The starting design was a nanobody, a single-domain antibody of 120 residues, set against TnsA, the heteromeric transposase endonuclease subunit from Pseudomonadota. TnsA belongs to the machinery that moves Tn7-like transposons, and the sequence used here may be only one domain of it. Every structure, contact and change in binding described below was computed; none was measured. Residues are numbered sequentially along each chain, so the nanobody numbers do not follow an antibody scheme.

Target, TnsA: MSNITNLSSVRKIGITNRSVSGVVPKIGSYESSLERDFMELWRFDDSVKSITPQPLTIRYSDKYNIARSYTPDGLLIFQDYLEHKPVLYEIKYRADFRDSWKSLLPKFRAAKTMALARGWEFKVFTEVEVRTPYLDNIKFLWRYKDLNVESEMALHILTVLSDLQEADPDLLIAALCNTPRNKATMIPIVWYLIANFRIGCDLNVPLTMHSKIWTQEEI

Starting binder: QVQLQESGGGLVQAGGSLRLSCAASGRTQSNFPTAWFRQTPGKEREFVAAIHHFFLLSLYADSVKGRLTISRGNAKNTVSLQMNVLKPDDTAVYYCAAIRRYDKDLLLYWGQGTQVTVSS

The predicted pose of the binder on its target:
Amino acid sequence: MSNITNLSSVRKIGITNRSVSGVVPKIGSYESSLERDFMELWRFDDSVKSITPQPLTIRYSDKYNIARSYTPDGLLIFQDYLEHKPVLYEIKYRADFRDSWKSLLPKFRAAKTMALARGWEFKVFTEVEVRTPYLDNIKFLWRYKDLNVESEMALHILTVLSDLQEADPDLLIAALCNTPRNKATMIPIVWYLIANFRIGCDLNVPLTMHSKIWTQEEI
Amino acid sequence: QVQLQESGGGLVQAGGSLRLSCAASGRTQSNFPTAWFRQTPGKEREFVAAIHHFFLLSLYADSVKGRLTISRGNAKNTVSLQMNVLKPDDTAVYYCAAIRRYDKDLLLYWGQGTQVTVSS
């Protein structure tokens, strides 16, 4: 009997029409915010069912006992098979926390209290958790995800990689092509196959033409 | 195929500790998301803990929070579940599971399970 469960019927709500999906930054002329980077990170995360930016507003008293309002950055809901409670989150640079922690603590305590009352967790994420080689890799790969690739070509590339067992993109291209022009047309297709999880690699280290790659198992 | 093998189960007295391991084969290097589930006879599998790839986040069921710790093992392609202050209610078959995506498919690969029995 198969030790594999296909979860493709598990509904993925994803990110609906919120601030992250409504803005497309220019590469090289516009830096994304830390909050946008966080949203990009987990678009690839199959364990996340949905994310709701700015889900609610919390009233609290600041360090001077003045009434204030606070809207956390978002709410993460995980896939049902994990059975994990929702996570209310805030995105903050570590320097901002160091410089302003006394003013931040009353709002974070209020958020934690409200989250607990709803059966949620409250967490703060920083640039250390968000801006990683993984983020850089998925940002690079995203442009290839919807490339129009003929099924016969994709199958051919996968067959050659399977014969090599384990290679890198440079070796795979060399095995597929013997002219510089053909090599240039094949490189985007290799990125497409990685972006669509048909070629495996370790996305936690920088992706290069020398990264180890292999065929993923078929279903 | 990715194959997962659990180890480290056994019989332990209440209050004791066990360390479960899950080893994956068929890959040279991978840090795919891995979860532990447990099942008692006649019941559905129940989530225990998960470790994610990019945040290094560890998620835990409320029933085990503070007593169990999921971590990456010393060898690549291993995930460990350190189980402390065990209770008779923790008696179950413990399964590891790997979460992988292929094209539009989301796949959950199961290990064979390892028995944990906690005597009073």
């Amino acid at each position: 009997m198969s030790n594999i469960t296909n979860l493709s019927s598990v509904r993925k709500i994803g990110i609906t029409n919120r601030s992250v999906s409504g803005v497309v930054p220019k590469i090289g002329s516009y830096e994304s915010s830390l909050e946008r980077d966080f949203m990009e990170l987990w678009r690839f995360d199959d364990s996340v069912k949905s994310i709701t930016p700015q889900p609610l507003t919390i009233r609290y008293s600041d360090k001077y006992n003045i009434a204030r309002s606070y809207t956390p950055d978002g709410l993460l809901i995980f896939q049902d098979y994990l059975e994990h409670k929702p996570v209310l989150y805030e995105i903050k640079y570590r320097a901002d926390f160091r410089d302003s922690w006394k003013s931040l603590l009353p709002k974070f305590r209020a958020a934690k209290t409200m989250a607990l009352a709803r059966g949620w967790e409250f967490k703060v994420f920083t640039e250390v958790e968000v801006r990683t080689p993984y983020l850089d890799n998925i940002k690079f790969l995203w442009r290839y995800k919807d490339l129009n690739v003929e099924s016969e070509m994709a199958l051919h590339i996968l067959t050659v990689l399977s014969d090599l067992q384990e290679a890198d993109p440079d070796l795979l291209i060399a095995a597929l092509c013997n002219t510089p022009r053909n090599k240039a047309t094949m490189i985007p297709i290799v990125w497409y196959l990685i972006a669509n999880f048909r070629i495996g690699c370790d996305l936690n280290v920088p992706l290069t033409m020398h990264s180890k790659i292999w065929t993923q198992e078929e279903i | 195929q990715v194959q997962l093998q659990e180890s480290g189960g056994g019989l332990v007295q209440a209050g004791g500790s066990l360390r479960l391991s899950c080893a994956a084969s068929g890959r040279t290097q991978s840090n795919f998301p891995t979860a532990w589930f447990r099942q008692t006879p006649g019941k559905e599998r129940e989530f225990v803990a998960a470790i994610h790839h990019f945040f290094l986040l560890s998620l835990y069921a409320d029933s085990v929070k503070g007593r169990l710790t999921i971590s990456r093992g010393n060898a690549k392609n291993t995930v460990s579940l350190q189980m402390n202050v065990l209770k008779p209610d923790d008696t179950a078959v413990y399964y590891c599971a790997a979460i992988r995506r292929y094209d539009k498919d989301l796949l959950l690969y199961w290990g064979q399970g390892t028995q944990v029995t906690v005597s009073s």

In the modelled complex, the starting binder used all three of its variable loops (CDRs) and part of its framework. In CDR2, binder Phe54 and Phe55 lay against target Leu41, with Tyr134 beside the first and Phe125 and Glu129 beside the second. His52 hydrogen-bonded to target Ser47, and Leu57 and Leu59 covered target Phe125 and Phe78. CDR3 ran along the target's N-terminal segment, where Leu106 and Leu108 paired backbone to backbone with target Leu7 and Thr5. Arg101 formed a salt bridge with target Asp46 but also sat near the like-charged Lys12. At the framework edge, binder Asp62 and Lys65 formed salt bridges with target Lys85 and Glu121.

Each step below was built on the best design so far, and its replacements were kept only if the predicted binding improved.

**Step 1: L106M**

The replacement L106M changed a CDR3 leucine that lay against target Leu7 and Asp46, paired with Leu7 through its backbone, and made a backbone hydrogen bond to Ser8. The substitution was predicted to reduce affinity for the target, so Leu106 was retained. The model gave no reliable placement for the variant, and its contacts could not be read. One possible reason is that methionine's more flexible side chain held this position less firmly.

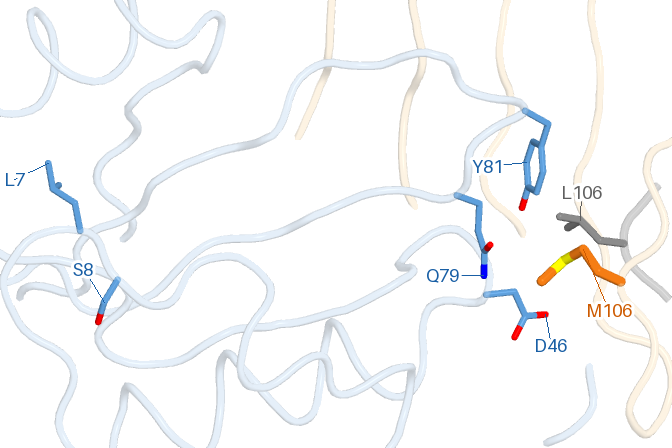
Close-up of L106M, with the old side chain in gray, the new one in orange and target residues Leu7, Ser8, Asp46, Gln79 and Tyr81 in blue. In every panel, a dashed line is a polar contact in that particular model; the text counts only contacts that most of the models share.

**Step 2: L107V**

L107V shortened the neighboring CDR3 side chain, which had touched target Ile4, Asn6 and Ile219. Computationally, the binder carrying L107V bound far less favorably than the best design so far, and Leu107 stayed. Again no dependable pose emerged. Valine is smaller than leucine and may have filled this contact less well, but the missing pose leaves that unproven.

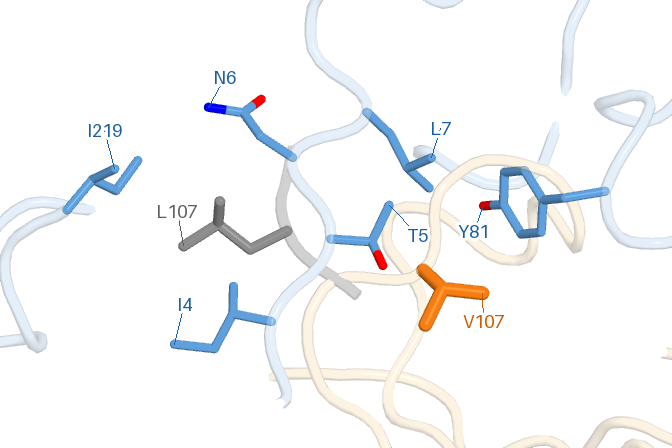
Close-up of L107V, laid onto the earlier design's pose, with target residues Ile4, Thr5, Asn6, Leu7, Tyr81 and Ile219.

**Step 3: F54N, F55I, R101S**

Three replacements were made together. Phe54 had rested on target Leu41, Asp45 and Tyr134, and Phe55 on Leu41, Phe125 and Glu129. Arg101 had touched Phe197 and bridged to Asp46, with Lys12 close by. Against the target, the triple variant was predicted to perform better than the best design so far, and all three replacements were carried forward. Asn54 kept the contact with Tyr134, Ile55 had no steady target contact, and Ser101 hydrogen-bonded to Asp46. Removing arginine also removed a like charge from the neighborhood of Lys12, which may have helped, but the trio does not show which change mattered.

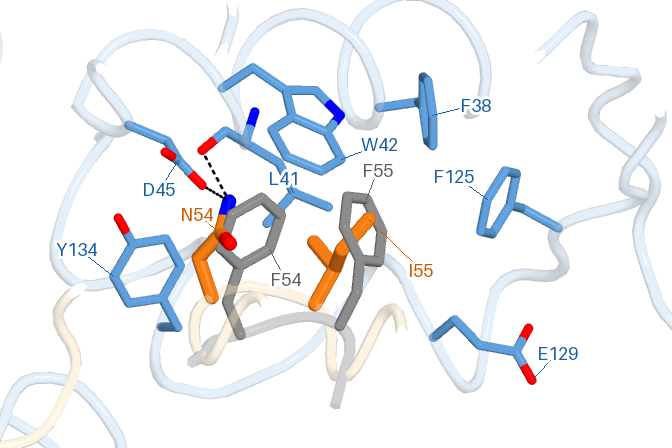
Close-up of F54N and F55I, with target residues Phe38, Leu41, Trp42, Asp45, Phe125, Glu129 and Tyr134.

**Step 4: N54R**

N54R placed a long, charged side chain where Asn54 had lain against target Tyr134. The binder with N54R was expected to bind the target much less avidly than the best design so far, so Asn54 remained. No trustworthy pose was obtained. Arginine's greater size and positive charge may have suited this position poorly.

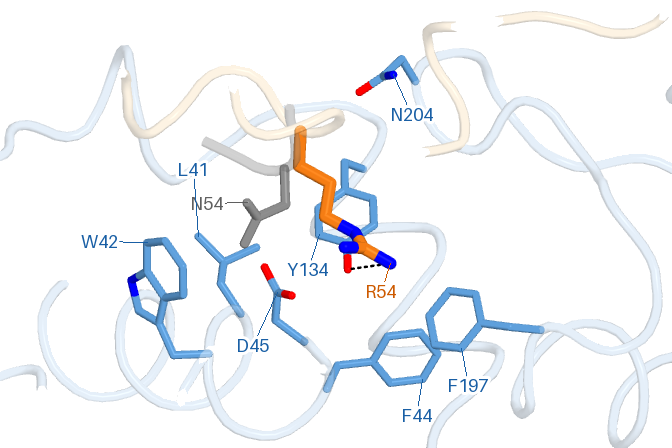
Close-up of N54R, with target residues Leu41, Trp42, Phe44, Asp45, Tyr134, Phe197 and Asn204.

**Step 5: I55P, Y102E, L107P**

This step combined I55P, Y102E and L107P. Ile55 had no steady contact, Tyr102 touched target Glu217, and Leu107 touched Ile4 and Asn6. Per the model, binding moved sharply downward relative to the best design so far, and none of the three was kept. The binder settled in a different pose: Pro55 met target Tyr134 and Asn204, Glu102 only grazed Tyr81, and Pro107 held nothing steadily. Proline restricts the backbone, so two of them may have disturbed the loops, though the separate effects cannot be told apart.

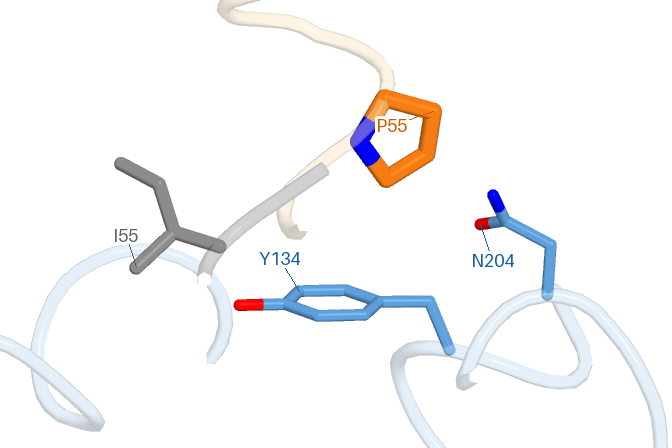
Close-up of I55P, with the old binder laid onto the new pose and target residues Tyr134 and Asn204.

**Step 6: Q29A, H53R, I99Y**

Q29A, H53R and I99Y were introduced together. Gln29 had brushed target Trp214 and Gln216, His53 had brushed Asn204, and Ile99 had lain against Leu7 and Tyr81. The combined substitution was predicted to be roughly neutral with respect to affinity, and the earlier design was retained. Arg53 gained a salt bridge with target Asp46, contacts with Tyr134 and Phe197, and a backbone hydrogen bond to Asn204. Tyr99 touched Tyr81 and Leu82, while Ala29 touched nothing steadily. As the pose shifted, binder Leu106 lost its backbone pairing with Leu7, which may have offset the gains.

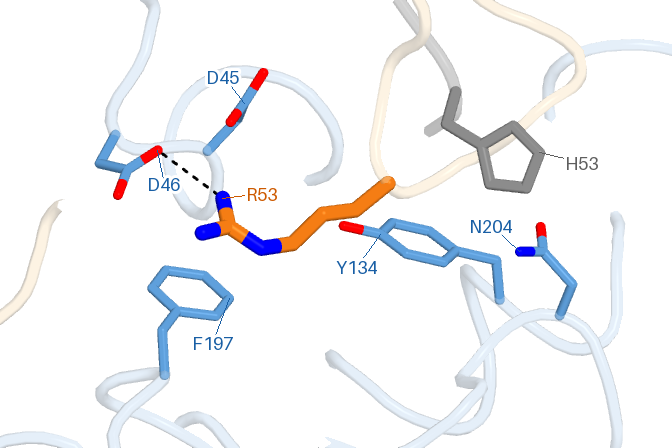
Close-up of H53R, with target residues Asp45, Asp46, Tyr134, Phe197 and Asn204.

**Step 7: L107T**

L107T returned to the CDR3 leucine that touched target Ile4 and Asn6. Computationally, the binder carrying L107T bound more favorably than the best design so far, and Thr107 was carried forward. Thr107 itself made no steady contact. The pose shifted, however, and binder Asn31 now paired with target Asp46 through the backbone, formed a further hydrogen bond to it, and lay against Phe197. Threonine is close to valine in size but polar, which may suit a position left without a hydrophobic partner.

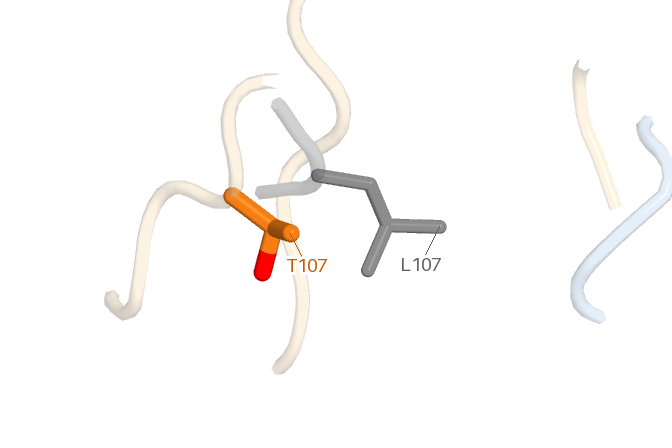
Close-up of L107T, with the old binder laid onto the new pose and no target residue near enough to be drawn.

**Step 8: H53F, S58M, Y102N**

H53F, S58M and Y102N came together. His53 had made a backbone hydrogen bond to target Asn204, while Ser58 and Tyr102 had no steady contacts. Against the target, the variant was predicted to perform far worse than the best design so far, and all three replacements were dropped. Phe53 kept the backbone bond and added contacts with target Phe44, Asp45 and Tyr134. Met58 only skimmed Lys123, and Asn102 gained nothing. In the shifted pose, binder Asn31 lost its hydrogen bonds to Asp46, a loss the added aromatic contact may not have repaid.

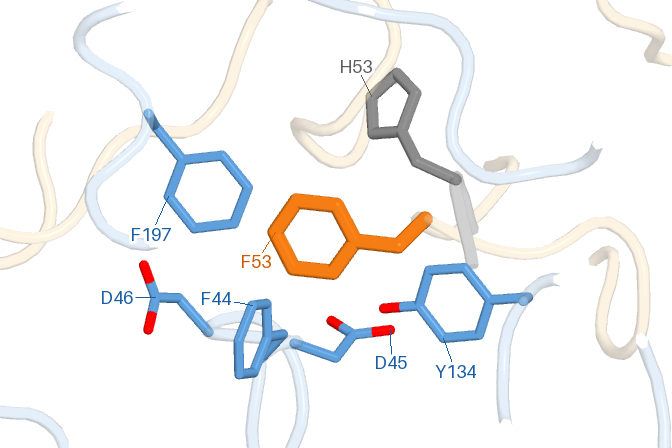
Close-up of H53F, with the old binder laid onto the new pose and target residues Phe44, Asp45, Asp46, Tyr134 and Phe197.

**Step 9: S30D, L56M, Y102W**

The next set was S30D, L56M and Y102W. Ser30 had grazed target Phe197, Leu56 had lain against Glu129, and Tyr102 had no steady contact. The binder with these replacements was expected to bind much less avidly than the best design so far, which therefore stood. Trp102 reached target Phe197, Arg198 and Gln216, and Met56 moved to Val128, but Asp30 held nothing. The pose shifted, and the hydrogen bonds between binder Asn31 and target Asp46 were lost again, a plausible but not isolated cause.

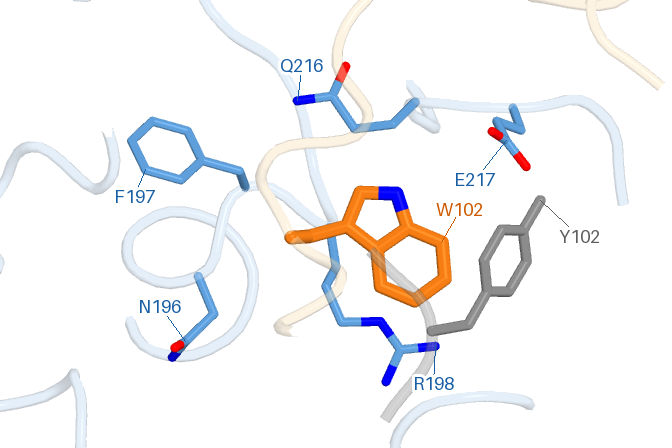
Close-up of Y102W, with the old binder laid onto the new pose and target residues Asn196, Phe197, Arg198, Gln216 and Glu217.

**Step 10: Q29A**

Q29A was now tried alone, at a CDR1 residue that only brushed target Gln216. Per the model, binding moved sharply downward relative to the best design so far, and Gln29 was restored. Ala29 brushed the same glutamine, so its direct contacts do not explain the result. Elsewhere, binder Arg27 left target Trp214 and Asn31 lost its hydrogen bonds to Asp46, which may account for part of the drop.

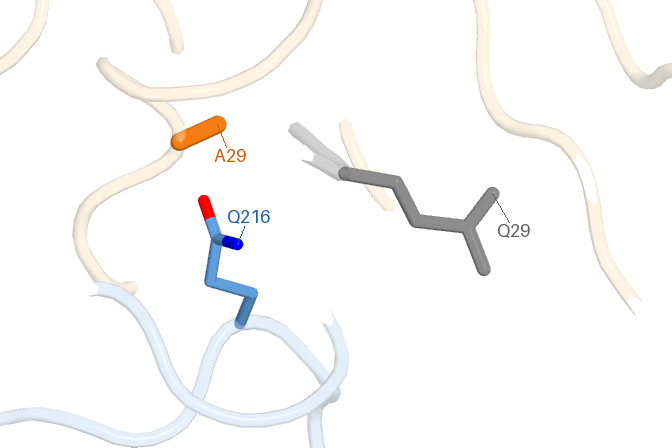
Close-up of Q29A, with the old binder laid onto the new pose and target residue Gln216.

**Step 11: T28V, F32S, I99L**

T28V, F32S and I99L were made together. Thr28 had brushed target Gln216, Phe32 had lain against Asp46, and Ile99 against Tyr81. The combined substitution was predicted to enhance affinity for the target, and all three replacements were carried forward. Val28 and its neighbor Arg27 both made backbone hydrogen bonds to Gln216, and Leu99 moved to Asp46. Ser32 sat lightly among Asp45, Asp46, Ser47 and Tyr81. A small polar serine may suit these surroundings better than phenylalanine, but the three effects were not separated.

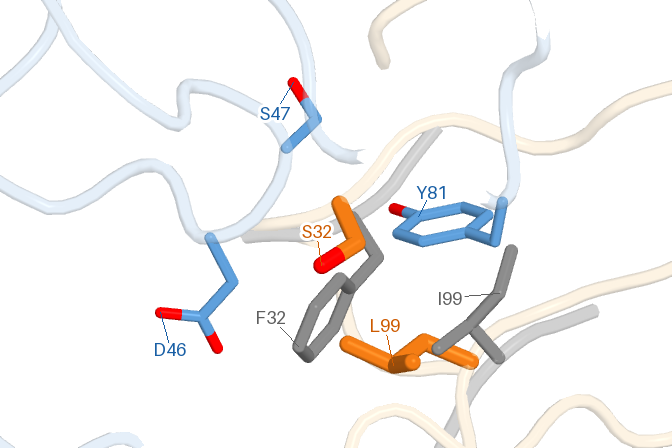
Close-up of F32S and I99L, with target residues Asp46, Ser47 and Tyr81.

**Step 12: I55H**

I55H replaced a CDR2 isoleucine that by now lay against target Leu41, Trp42, Asp45 and Tyr134. Computationally, the binder carrying I55H bound far less favorably than the best design so far, and Ile55 was kept. His55 only grazed Asn204, and binder Asn54 lost its hydrogen bond to that same residue. Histidine is more polar than isoleucine and probably suited the largely hydrophobic surface less well.

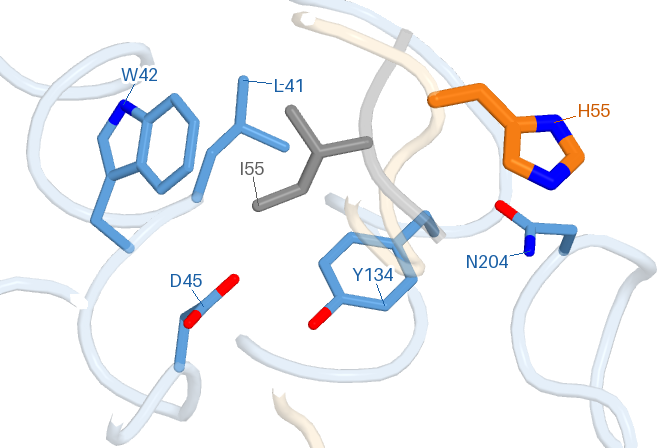
Close-up of I55H, with target residues Leu41, Trp42, Asp45, Tyr134 and Asn204.

**Step 13: N31H, H52T, L99H**

N31H, H52T and L99H were combined. Asn31 had hydrogen-bonded to target Asp46 and to the backbone of Phe44, and had lain against Phe197. His52 had touched Trp42 and hydrogen-bonded to Ser47, while Leu99 had rested on Asp46. Against the target, the variant was predicted to perform far worse than the best design so far, and nothing was kept. His31 moved to Asp202 and Trp214, Thr52 hydrogen-bonded to Asp45, and His99 met Tyr81. The loss of Asn31's hydrogen bonds is a likely contributor, though three positions changed at once.

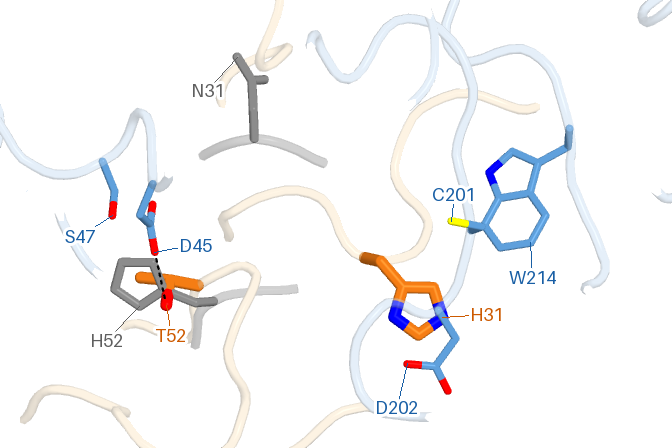
Close-up of N31H and H52T, with the old binder laid onto the new pose and target residues Asp45, Ser47, Cys201, Asp202 and Trp214.

**Step 14: H52F, I55M, L99K**

H52F, I55M and L99K altered three residues in contact: His52 with target Trp42 and Ser47, Ile55 with Leu41, Trp42, Asp45 and Tyr134, and Leu99 with Asp46. The binder with these replacements was expected to bind less avidly than the best design so far, which remained in place. Phe52 covered Trp42 and Phe78, Met55 reached Phe38, Leu41, Trp42, Phe125 and Glu129, and Lys99 formed a salt bridge with Asp46. Phenylalanine could not replace histidine's hydrogen bond to Ser47, which may have contributed.

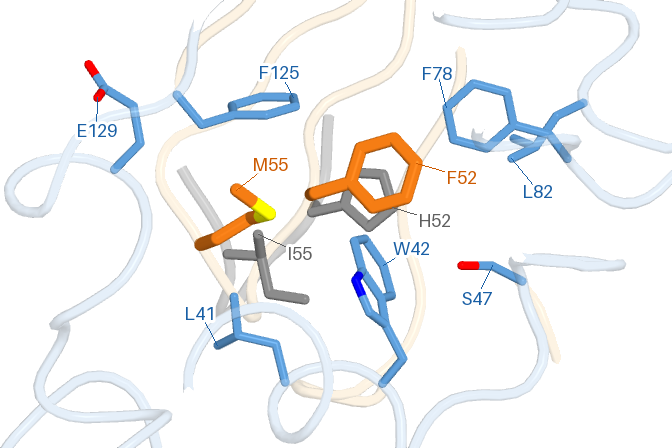
Close-up of H52F and I55M, with target residues Leu41, Trp42, Ser47, Phe78, Leu82, Phe125 and Glu129.

**Step 15: L108F**

L108F enlarged a CDR3 leucine that lay against target Tyr81. Per the model, binding moved downward relative to the best design so far, and Leu108 was retained. Phe108 still touched Tyr81, but binder Arg27 lost its backbone hydrogen bond to Gln216, and Asp62 came near the like-charged Glu121. The bulkier ring may have been harder to accommodate.

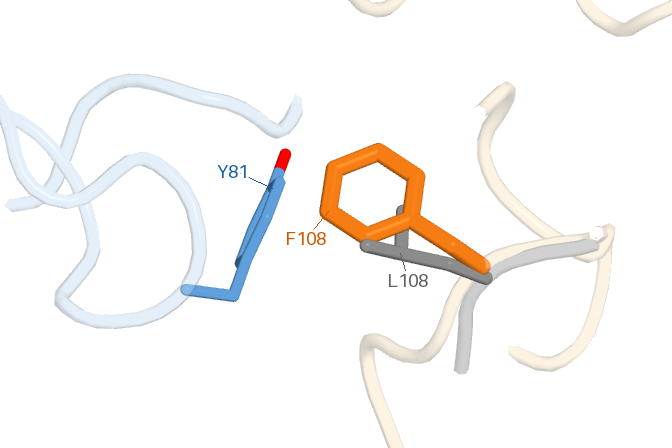
Close-up of L108F, with target residue Tyr81.

**Step 16: S32G, L99M, L108R**

S32G, L99M and L108R were tested together. Ser32 had sat lightly near target Asp45, Asp46, Ser47 and Tyr81, Leu99 had touched Asp46, and Leu108 had touched Tyr81. The combined substitution was predicted to reduce affinity strongly, so the three original residues stayed. Arg108 formed a salt bridge with Glu83 and hydrogen-bonded to the backbone of Tyr81, Met99 moved to Tyr81, and Gly32 held nothing. The pose shifted, and the backbone hydrogen bonds from binder Arg27 and Val28 to Gln216 disappeared, which may have outweighed the new salt bridge.

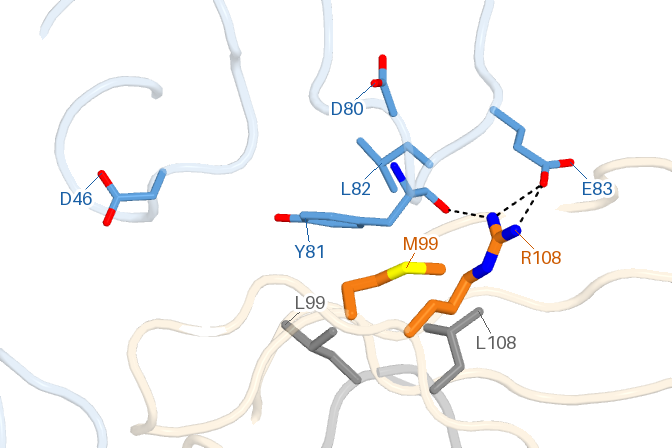
Close-up of L99M and L108R, with target residues Asp46, Asp80, Tyr81, Leu82 and Glu83.

**Step 17: S30D, N31P, L59D**

The last set was S30D, N31P and L59D. Ser30 had grazed target Phe197, Asn31 had held Asp46 and the backbone of Phe44, and Leu59 had covered Phe78 and His84. Computationally, this binder bound far less favorably than the best design so far, and none of the replacements was kept. Asp30 met Gln216, Pro31 only brushed it, and Asp59 kept His84 but lay near the like-charged Glu121. That repulsion may have contributed, alongside the loss of Asn31's hydrogen bonds.

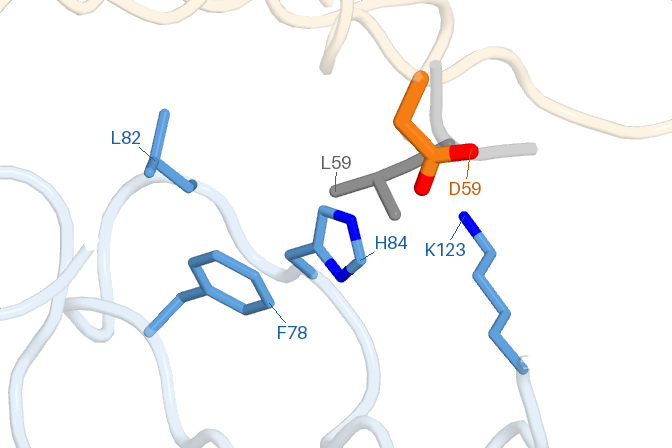
Close-up of L59D, with target residues Phe78, Leu82, His84 and Lys123.

**Final design**

The best design overall was the one reached at step 11. It carried T28V, F32S, F54N, F55I, I99L, R101S and L107T, and was predicted to bind far more strongly than the starting binder.

Final binder: QVQLQESGGGLVQAGGSLRLSCAASGRVQSNSPTAWFRQTPGKEREFVAAIHHNILLSLYADSVKGRLTISRGNAKNTVSLQMNVLKPDDTAVYYCAALRSYDKDLTLYWGQGTQVTVSS

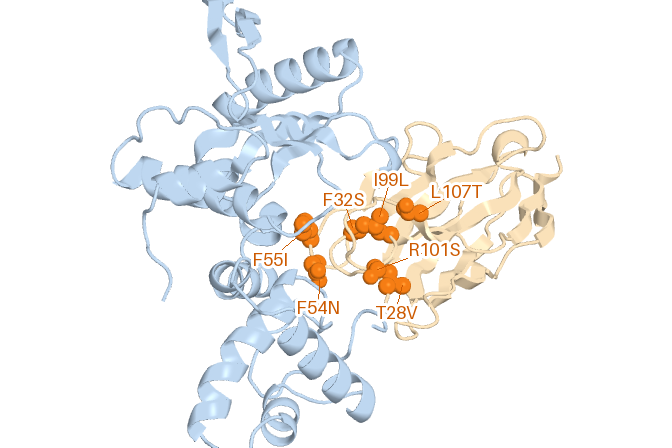
The whole final complex, with the target in pale blue, the binder in pale orange and the side chains that differ from the start as orange spheres.

**What this target wants from a binder**

The predictions favored a CDR2 that set a compact hydrophobic side chain against target Leu41, Trp42 and Tyr134. Isoleucine at 55 served this role; histidine alone was strongly disfavored, and proline and methionine fared worse only within groups. Next to it, asparagine at 54 touched Tyr134 and hydrogen-bonded to Asn204, whereas arginine was strongly disfavored. Leu57 and Leu59 covered the Phe78 and Phe125 region, where an acidic residue at 59 risked repulsion from Glu121.

In CDR1, Asn31 appeared valuable for its hydrogen bonds to Asp46 and Phe44. Both replacements there came in losing groups, and several other losing variants also gave up its bonds to Asp46. Arg27 and Val28 added backbone hydrogen bonds to Gln216, and Gln29 was best left alone, although alanine there was tolerated in one earlier group.

In CDR3, the predictions favored leucine at 108 against Tyr81 over phenylalanine, and threonine over leucine at 107. Leucine at 99 belonged to an improved group, but its own effect was not isolated. At the framework edge, Asp62 and Lys65 matched the opposite charges of Lys85 and Glu121. The broader caution was that a new contact, even a salt bridge, did not ensure stronger predicted binding when the pose shifted and established hydrogen bonds were lost.